Client: The target is a type II toxin-antitoxin system RelE/ParE family toxin from Paracoccaceae.

Target sequence: MKPLNFSPRSERALEKIALWSAENFGVARARRYSADLLAACNRITRNEARWRYCRDVFAPRLHAELRFTRSGRHFIIFLDTPDEIQIIDFIHQSADIGGRLESSEE

Starting minibinder: SDNFTSKELEDFFNEQMKIVNKFFDKAPGMTKKTFIKGFKALAKAFEKKLEELKKEGKNKLYDILRNVLMLAKIDFRLYKKLFDEKEKQ

This is the structural model for those sequences.
């Protein structure tokens, strides 16, 4: 199992998802949803997640190594590097994922 | 050393989340002061456990617990906002 590292962008995304979920469905449900997202990230580190390359699905100009897996209504965007799993972003399945990732700095 | 099955890692995650959940399930009944003090105590206990896991070479458990603590800090900020909103009323 590789270490699991969250970029600052991904931490902000988790917090935004939790806040939005709490406002719309209550804090208890928001906490369960966030825990499920983290559990999905843990499965990535154990090679137990089904993933695809972002380039193959969302946009051909994306970084070749970007991968995604789905948890609930969000895609978990990550890199599998030699040293760690890097969580890059959490993006709602209905968003313009290609556009968001193409505008991403890192 | 650091040899854990996927089941053992998942069980450890779930056990740590139960501790966090037990605290936050009580949060609606707390004063803001009690909530902040209680969370600081929880975070300190987790930080001590992180130090122990590191010393024991249990890096996979350390990684899981570190990220459970990250999520608990997000939940803390959510609940703190709710307490702050009550004070504005």
């Amino acid at each position: 199992m590789k270490p699991l590292n969250f970029s600052p962008r991904s931490e902000r995304a988790l917090e935004k998802i939790a806040l939005w979920s709490a406002e719309n469905f209550g804090v208890a449900r928001a906490r369960r949803y966030s825990a499920d997202l983290l559990a999905a990230c843990n499965r990535i580190t154990r090679n137990e997640a089904r993933w695809r390359y972002c380039r193959d699905v969302f946009a051909p100009r994306l970084h070749a190594e970007l991968r995604f897996t789905r948890s609930g209504r969000h895609f978990i965007i990550f890199l599998d590097t030699p040293d760690e799993i890097q969580i890059i972003d959490f993006i709602h399945q209905s968003a313009d994922i290609g556009g968001r990732l193409e505008s991403s700095e890192e | 050393s650091d040899n854990f099955t996927s089941k053992e890692l998942e069980d450890f995650f779930n056990e740590q989340m139960k501790i966090v959940n037990k605290f936050f399930d009580k949060a609606p009944g707390m004063t803001k002061k009690t909530f902040i003090k209680g969370f600081k105590a929880l975070a300190k206990a987790f930080e001590k456990k992180l130090e122990e896991l590191k010393k024991e070479g249990k890096n996979k458990l350390y990684d899981i617990l570190r990220n459970v603590l990250m999520l608990a800090k997000i939940d803390f900020r959510l609940y703190k906002k709710l307490f702050d909103e009550k004070e504005k009323q």

Consultant: All structures and binding outcomes here come from computational prediction, not measurement.

Client: What does F24Q do to the starting binder?

Consultant: It is predicted to weaken binding greatly. F24, in the binder's first helix, rests against the target's R31, whereas glutamine finds no lasting contact. An aromatic ring probably suits arginine's long, flat-tipped side chain better than an amide does. The starting design remains the incumbent.

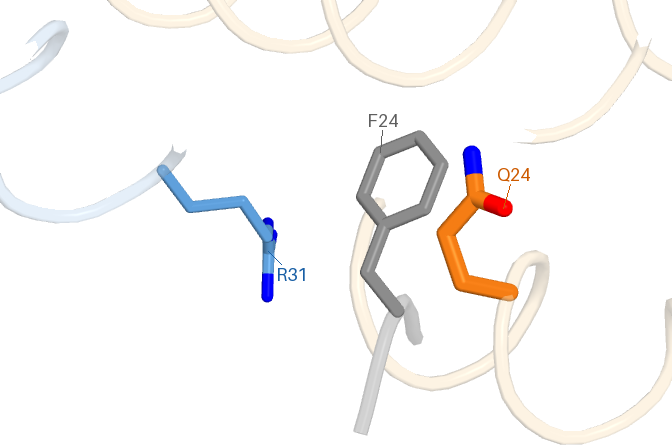
F24Q beside the target's R31, with the old side chain in gray, the new one in orange and target residues in blue. These views use one predicted model apiece and draw its polar contacts as dashes; the text follows the consensus of the predictions, so the two can differ.

Client: And R66V, in the third helix?

Consultant: This variant underperforms in silico. R66 hydrogen-bonds to the backbone of the target's L4; valine cannot, and leans on the target's F6 instead. The binder shifts, gaining contacts elsewhere but loosening its first helix from the target's L38, R46 and E48. A long hydrogen-bond donor seems preferable here.

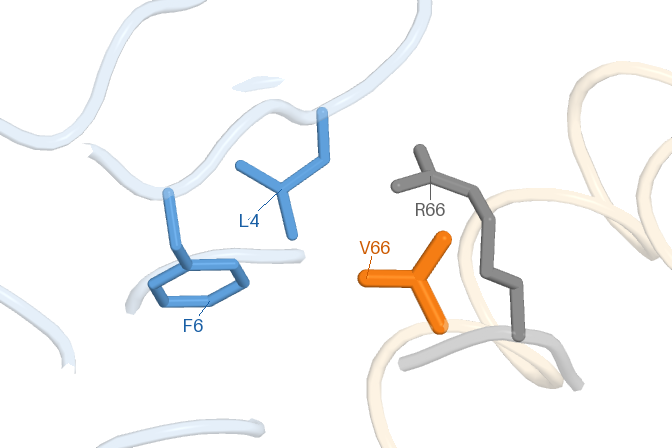
R66V with the target's L4 and F6.

Client: How does R77Q fare?

Consultant: Predicted binding is weaker. The binder's R77 forms a salt bridge with the target's E15, and the shorter, neutral glutamine has no steady partner. Losing that charge pair likely outweighs a new contact between the binder's I64 and the target's M1.

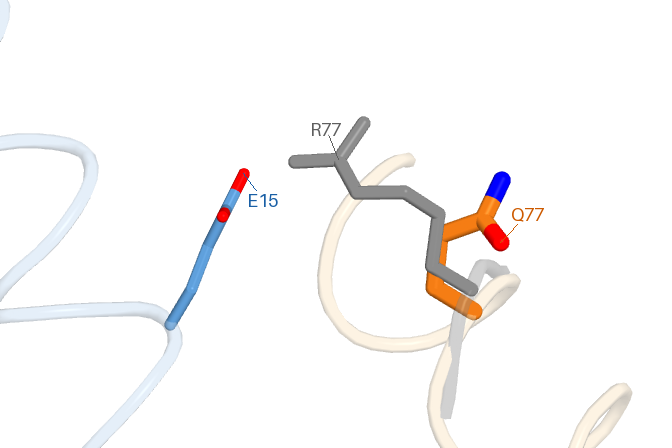
R77Q with the target's E15.

Client: What about M70P?

Consultant: It underperforms badly in silico. The binder's M70 lies against the target's F6 and E11, while proline reaches only F6. Nearby, the binder's D63 and N67 both lose their hydrogen bonds to the target's L4 backbone. Proline lacks the backbone NH a helix needs, so it may distort this stretch.

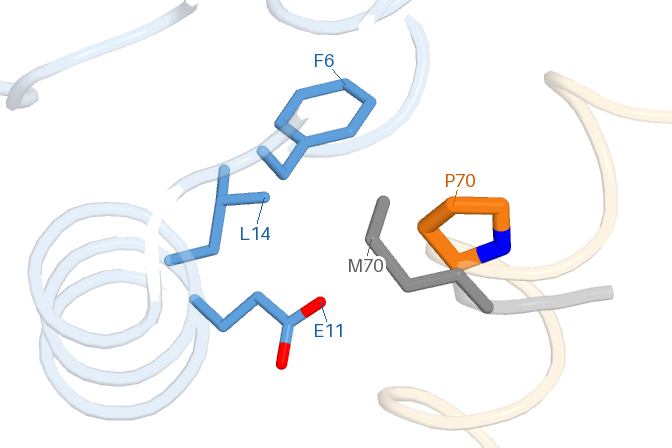
M70P with the target's F6, E11 and L14.

Client: What happens with D63N and R66K together?

Consultant: The pair is predicted to strengthen binding, and this variant becomes the incumbent. Like the aspartate before it, the binder's N63 sits against the target's P3 and L4 and hydrogen-bonds to the L4 backbone. K66 bonds to the target's N5, where arginine bonded to L4, and the binder's L9 leaves the target's R46. Removing a negative charge or changing the donor's partner might help, but neither substitution can be credited alone.

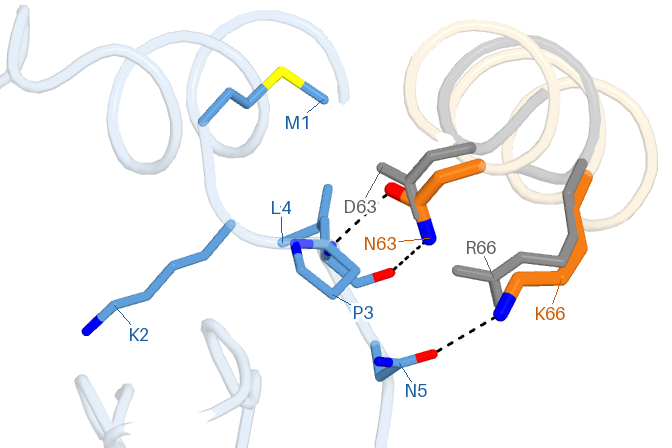
D63N and R66K with the target's M1, K2, P3, L4 and N5.

Client: On that design, what do N63L and L71F do?

Consultant: Together they are predicted to weaken binding. Leucine at binder position 63 still touches the target's P3 but loses the hydrogen bond to L4. At position 71, leucine meets the target's S34, A35 and L38; phenylalanine gives up A35 and reaches F6 and L14. The binder also loses contacts with the target's M1, A39 and E48. The missing bond, the bulkier ring or both could be responsible.

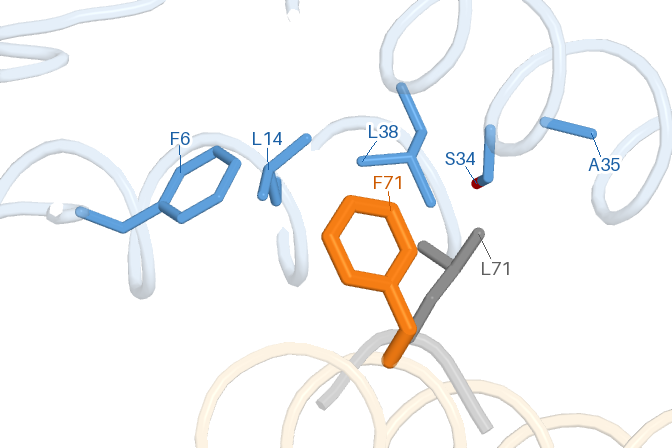
L71F with the target's F6, L14, S34, A35 and L38.

Client: What is the outcome for I74L?

Consultant: Predicted binding is essentially unchanged, so the incumbent keeps I74. Both side chains nestle against the target's L14 and E15, and leucine also reaches A18. The site appears to accept either shape of this medium-sized hydrophobic side chain.

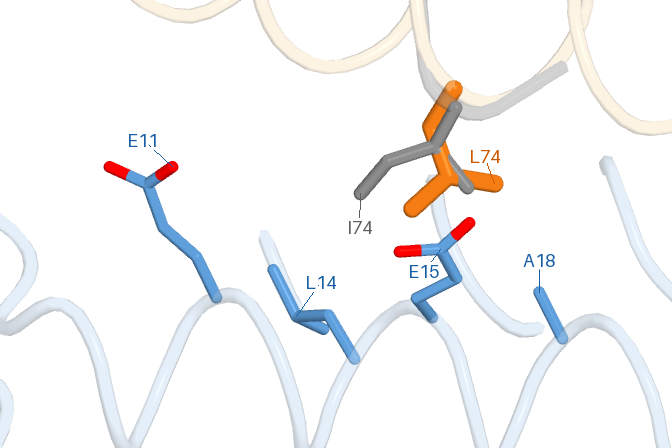
I74L with the target's E11, L14, E15 and A18.

Client: How about L9N with L78E?

Consultant: Predicted binding is far weaker, and the variant cannot be placed reliably on the target, so its contacts are unknown. In the incumbent, L9 touches the target's M1, and L78 covers the target's A18, L19 and A22. Both substitutions put polar groups against nonpolar surface, a plausible cost, though their shares cannot be separated.

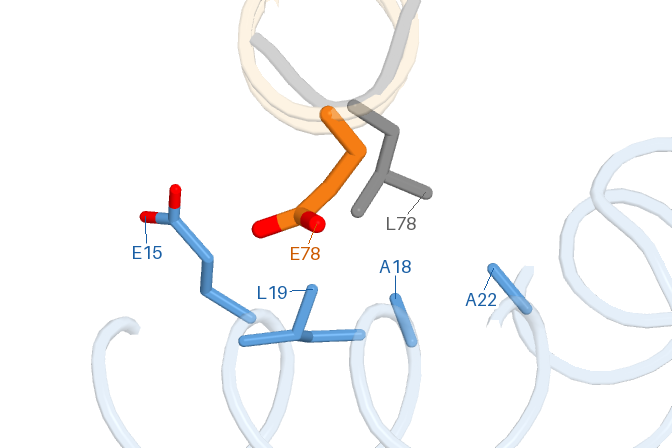
L78E, laid onto the earlier design's pose, with the target's E15, A18, L19 and A22.

Client: What does F24Q do now that the binder carries N63 and K66?

Consultant: It underperforms the incumbent in silico. This time glutamine does stay against the target's R31, but the binder's N21 loses its hydrogen bond to that arginine, and the binder's L82 parts from the target's V27. Across both backgrounds, merely touching R31 seems insufficient; the ring may also help organize the surrounding interface.

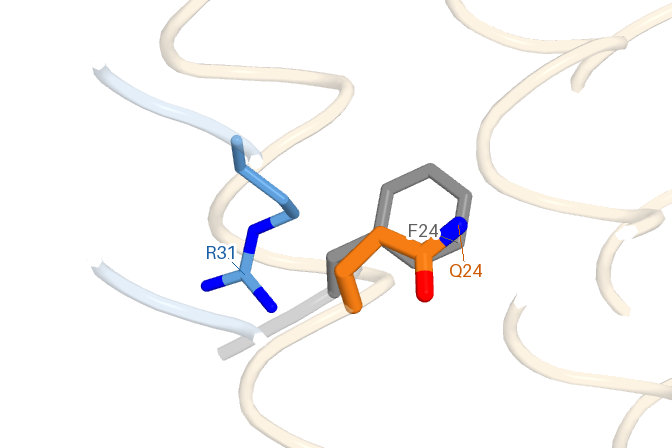
F24Q with the target's R31.

Client: And M70H combined with I74V?

Consultant: A large weakening of binding is predicted. The incumbent's M70 spans the target's F6, E11 and L14, but histidine keeps only E11. Valine at binder position 74 retains the target's E15 and loses L14. Neither position now covers L14, which suggests that lost hydrophobic packing is the problem, without showing which substitution matters more.

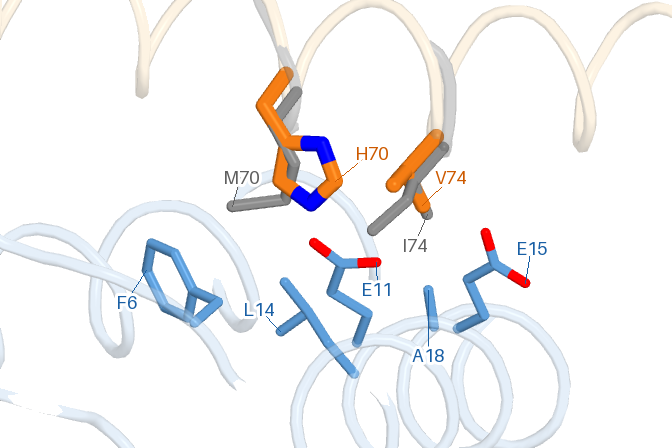
M70H and I74V with the target's F6, E11, L14, E15 and A18.

Client: What comes of D75F?

Consultant: It outperforms the incumbent in silico and takes its place. The binder's D75 touches the target's R31 and forms a salt bridge with it. Phenylalanine gives up that bridge but lies against both R31 and the target's S34. The binder's Y79 gains a hydrogen bond to R31, while M70 slips off the target's L14. Broader packing and the new bond apparently outweigh the charge pair, perhaps because the binder's D25 already supplies one to R31.

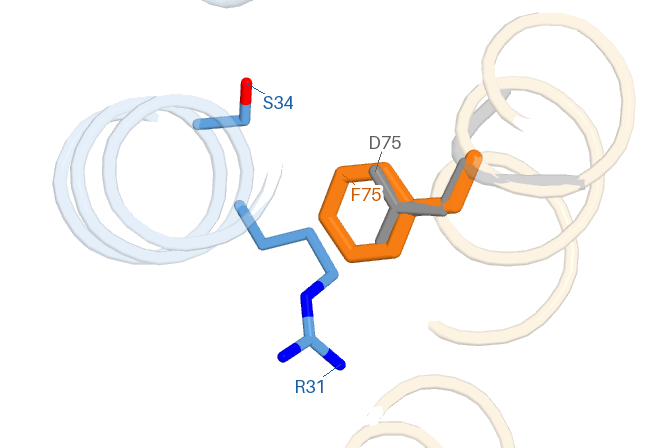
D75F with the target's R31 and S34.

Client: With F75 in place, what about K26A and K66R?

Consultant: Predicted binding holds about level, and neither is kept. Binder position 26 makes no persistent target contact as lysine or alanine. R66 preserves lysine's hydrogen bond to the target's N5 and adds one to the L4 backbone, with no evident net benefit. Either long, basic side chain seems to serve.

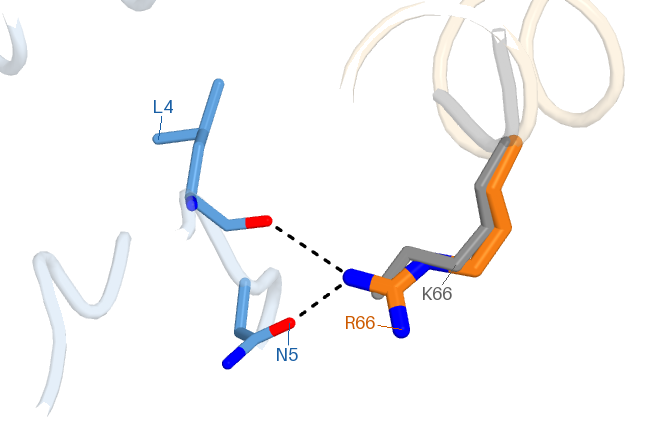
K66R with the target's L4 and N5.

Client: How does N63D with F75W compare?

Consultant: It roughly matches the incumbent in silico and is not adopted. The binder's D63 keeps asparagine's contacts with the target's P3 and L4, including the backbone hydrogen bond, and adds M1. Tryptophan, like phenylalanine, lies against the target's R31; it also touches A35 and hydrogen-bonds to S34. A larger ring evidently fits, although opposing effects could be cancelling out.

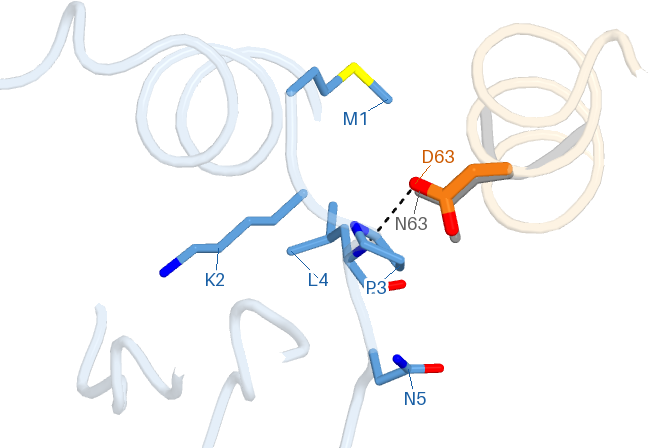
N63D with the target's M1, K2, P3, L4 and N5.

Client: What about F13L plus R77K?

Consultant: No clear change in binding is predicted, so the incumbent stays. The binder's F13 contacts the target's L38 and A39, whereas leucine contacts A39 and N42. K77 maintains the salt bridge to the target's E15, with small gains and losses elsewhere. Set beside R77Q, this suggests that positive charge matters more at position 77 than arginine itself.

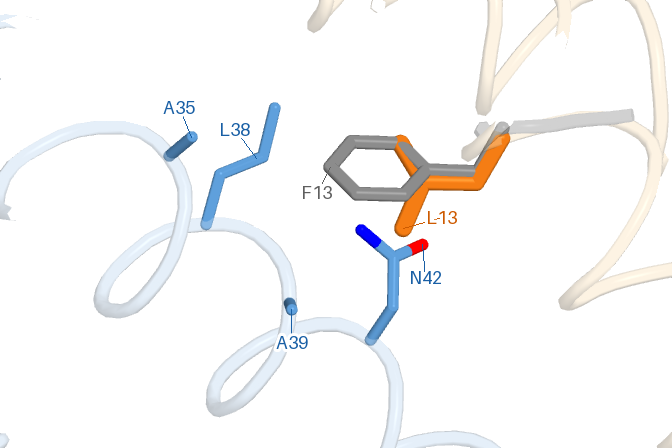
F13L with the target's A35, L38, A39 and N42.

Client: And K60R?

Consultant: It leaves predicted binding much the same and is not carried forward. Lysine and arginine both rest on the target's M1, presumably through their similar hydrocarbon stems. An added contact between the binder's L78 and the target's A22 brings no clear gain.

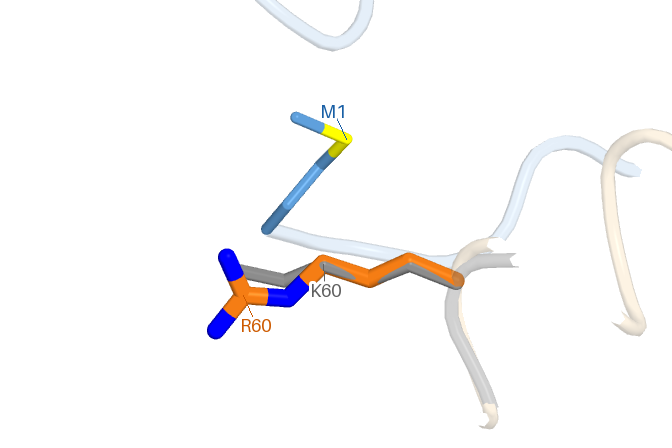
K60R with the target's M1.

Client: What do L71K and F75M do together?

Consultant: The variant underperforms by a wide margin in silico. The binder's K71 still touches the target's A35 and L38, and M75 still touches R31, but both lose S34. The binder's S6, F13 and F24 also lose contact with the target's E48, A39 and R31, respectively. A charge beside nonpolar residues and the missing ring are both plausible causes.

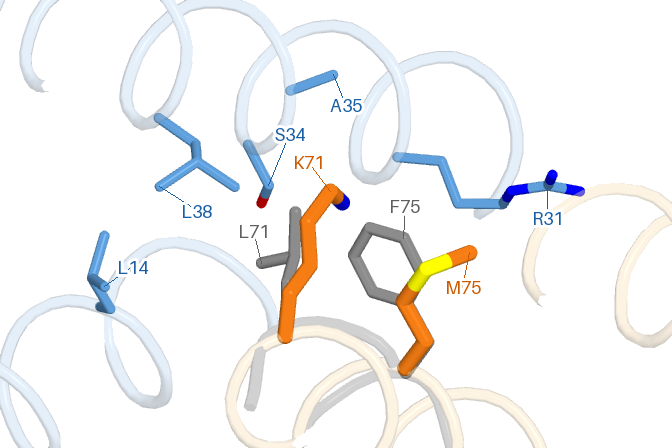
L71K and F75M with the target's L14, R31, S34, A35 and L38.

Client: How does E10N fare?

Consultant: Predicted binding is about the same, so the binder keeps E10. Glutamate and asparagine each only graze the target's R46, so the negative charge probably contributes little from this distance.

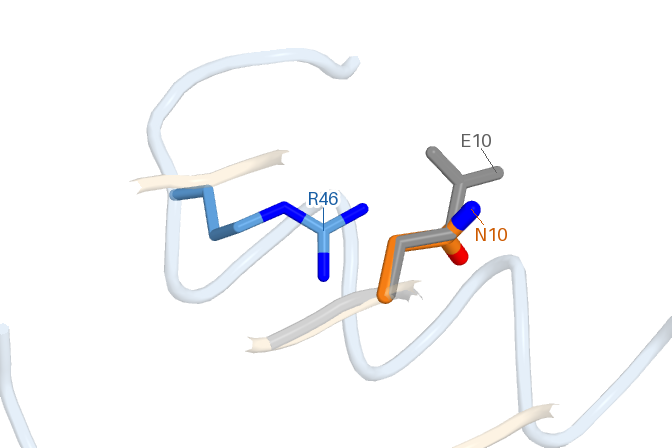
E10N with the target's R46.

Client: And L82K?

Consultant: It performs on a par with the incumbent in silico and is not retained. Lysine touches the target's V27 just as leucine does. Its hydrocarbon stem may supply the contact while its charge stays in solvent.

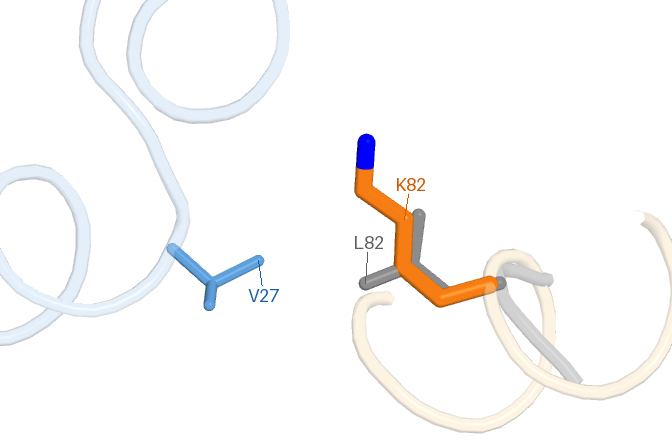
L82K with the target's V27.

Client: Which design comes out best overall?

Consultant: The one carrying D63N, R66K and D75F. Its predicted binding is much stronger than the starting design's, and its interface is modelled with confidence.

Final sequence: SDNFTSKELEDFFNEQMKIVNKFFDKAPGMTKKTFIKGFKALAKAFEKKLEELKKEGKNKLYNILKNVLMLAKIFFRLYKKLFDEKEKQ

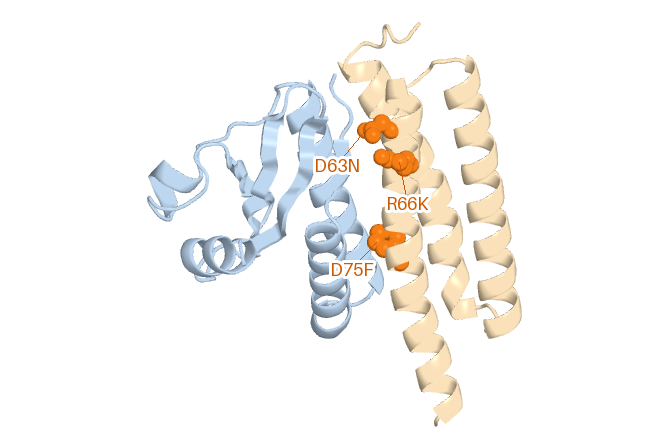
The whole final complex, with the target in pale blue, the binder in pale orange and side chains that differ from the start as orange spheres.

Client: So what does this target want from a binder?

Consultant: The predictions favor a third helix that is polar toward its beginning and hydrophobic through its middle. Binder positions 63, 66 and 67 hydrogen-bond to the target's strand at L4 and N5, with asparagine or aspartate at 63, lysine or arginine at 66, and asparagine at 67. M70, L71, isoleucine or leucine at 74, and L78 then cover the target's F6, L14, A18, L19, A35 and L38, though much of that evidence comes from paired substitutions.

Around the target's R31, the predictions favor aromatic rings: F24, and phenylalanine or tryptophan at 75, supported by polar contacts from the binder's N21, D25 and Y79. Position 77 does best with a positive charge facing the target's E15. Binder positions 10, 13, 26, 60 and 82 appear to tolerate the substitutions tried.

The predictions argue against proline within the third helix, glutamine at 24 or 77, and side chains that cannot hydrogen-bond at 63 or 66. They also disfavor combinations that shrink the hydrophobic face or put charges into it.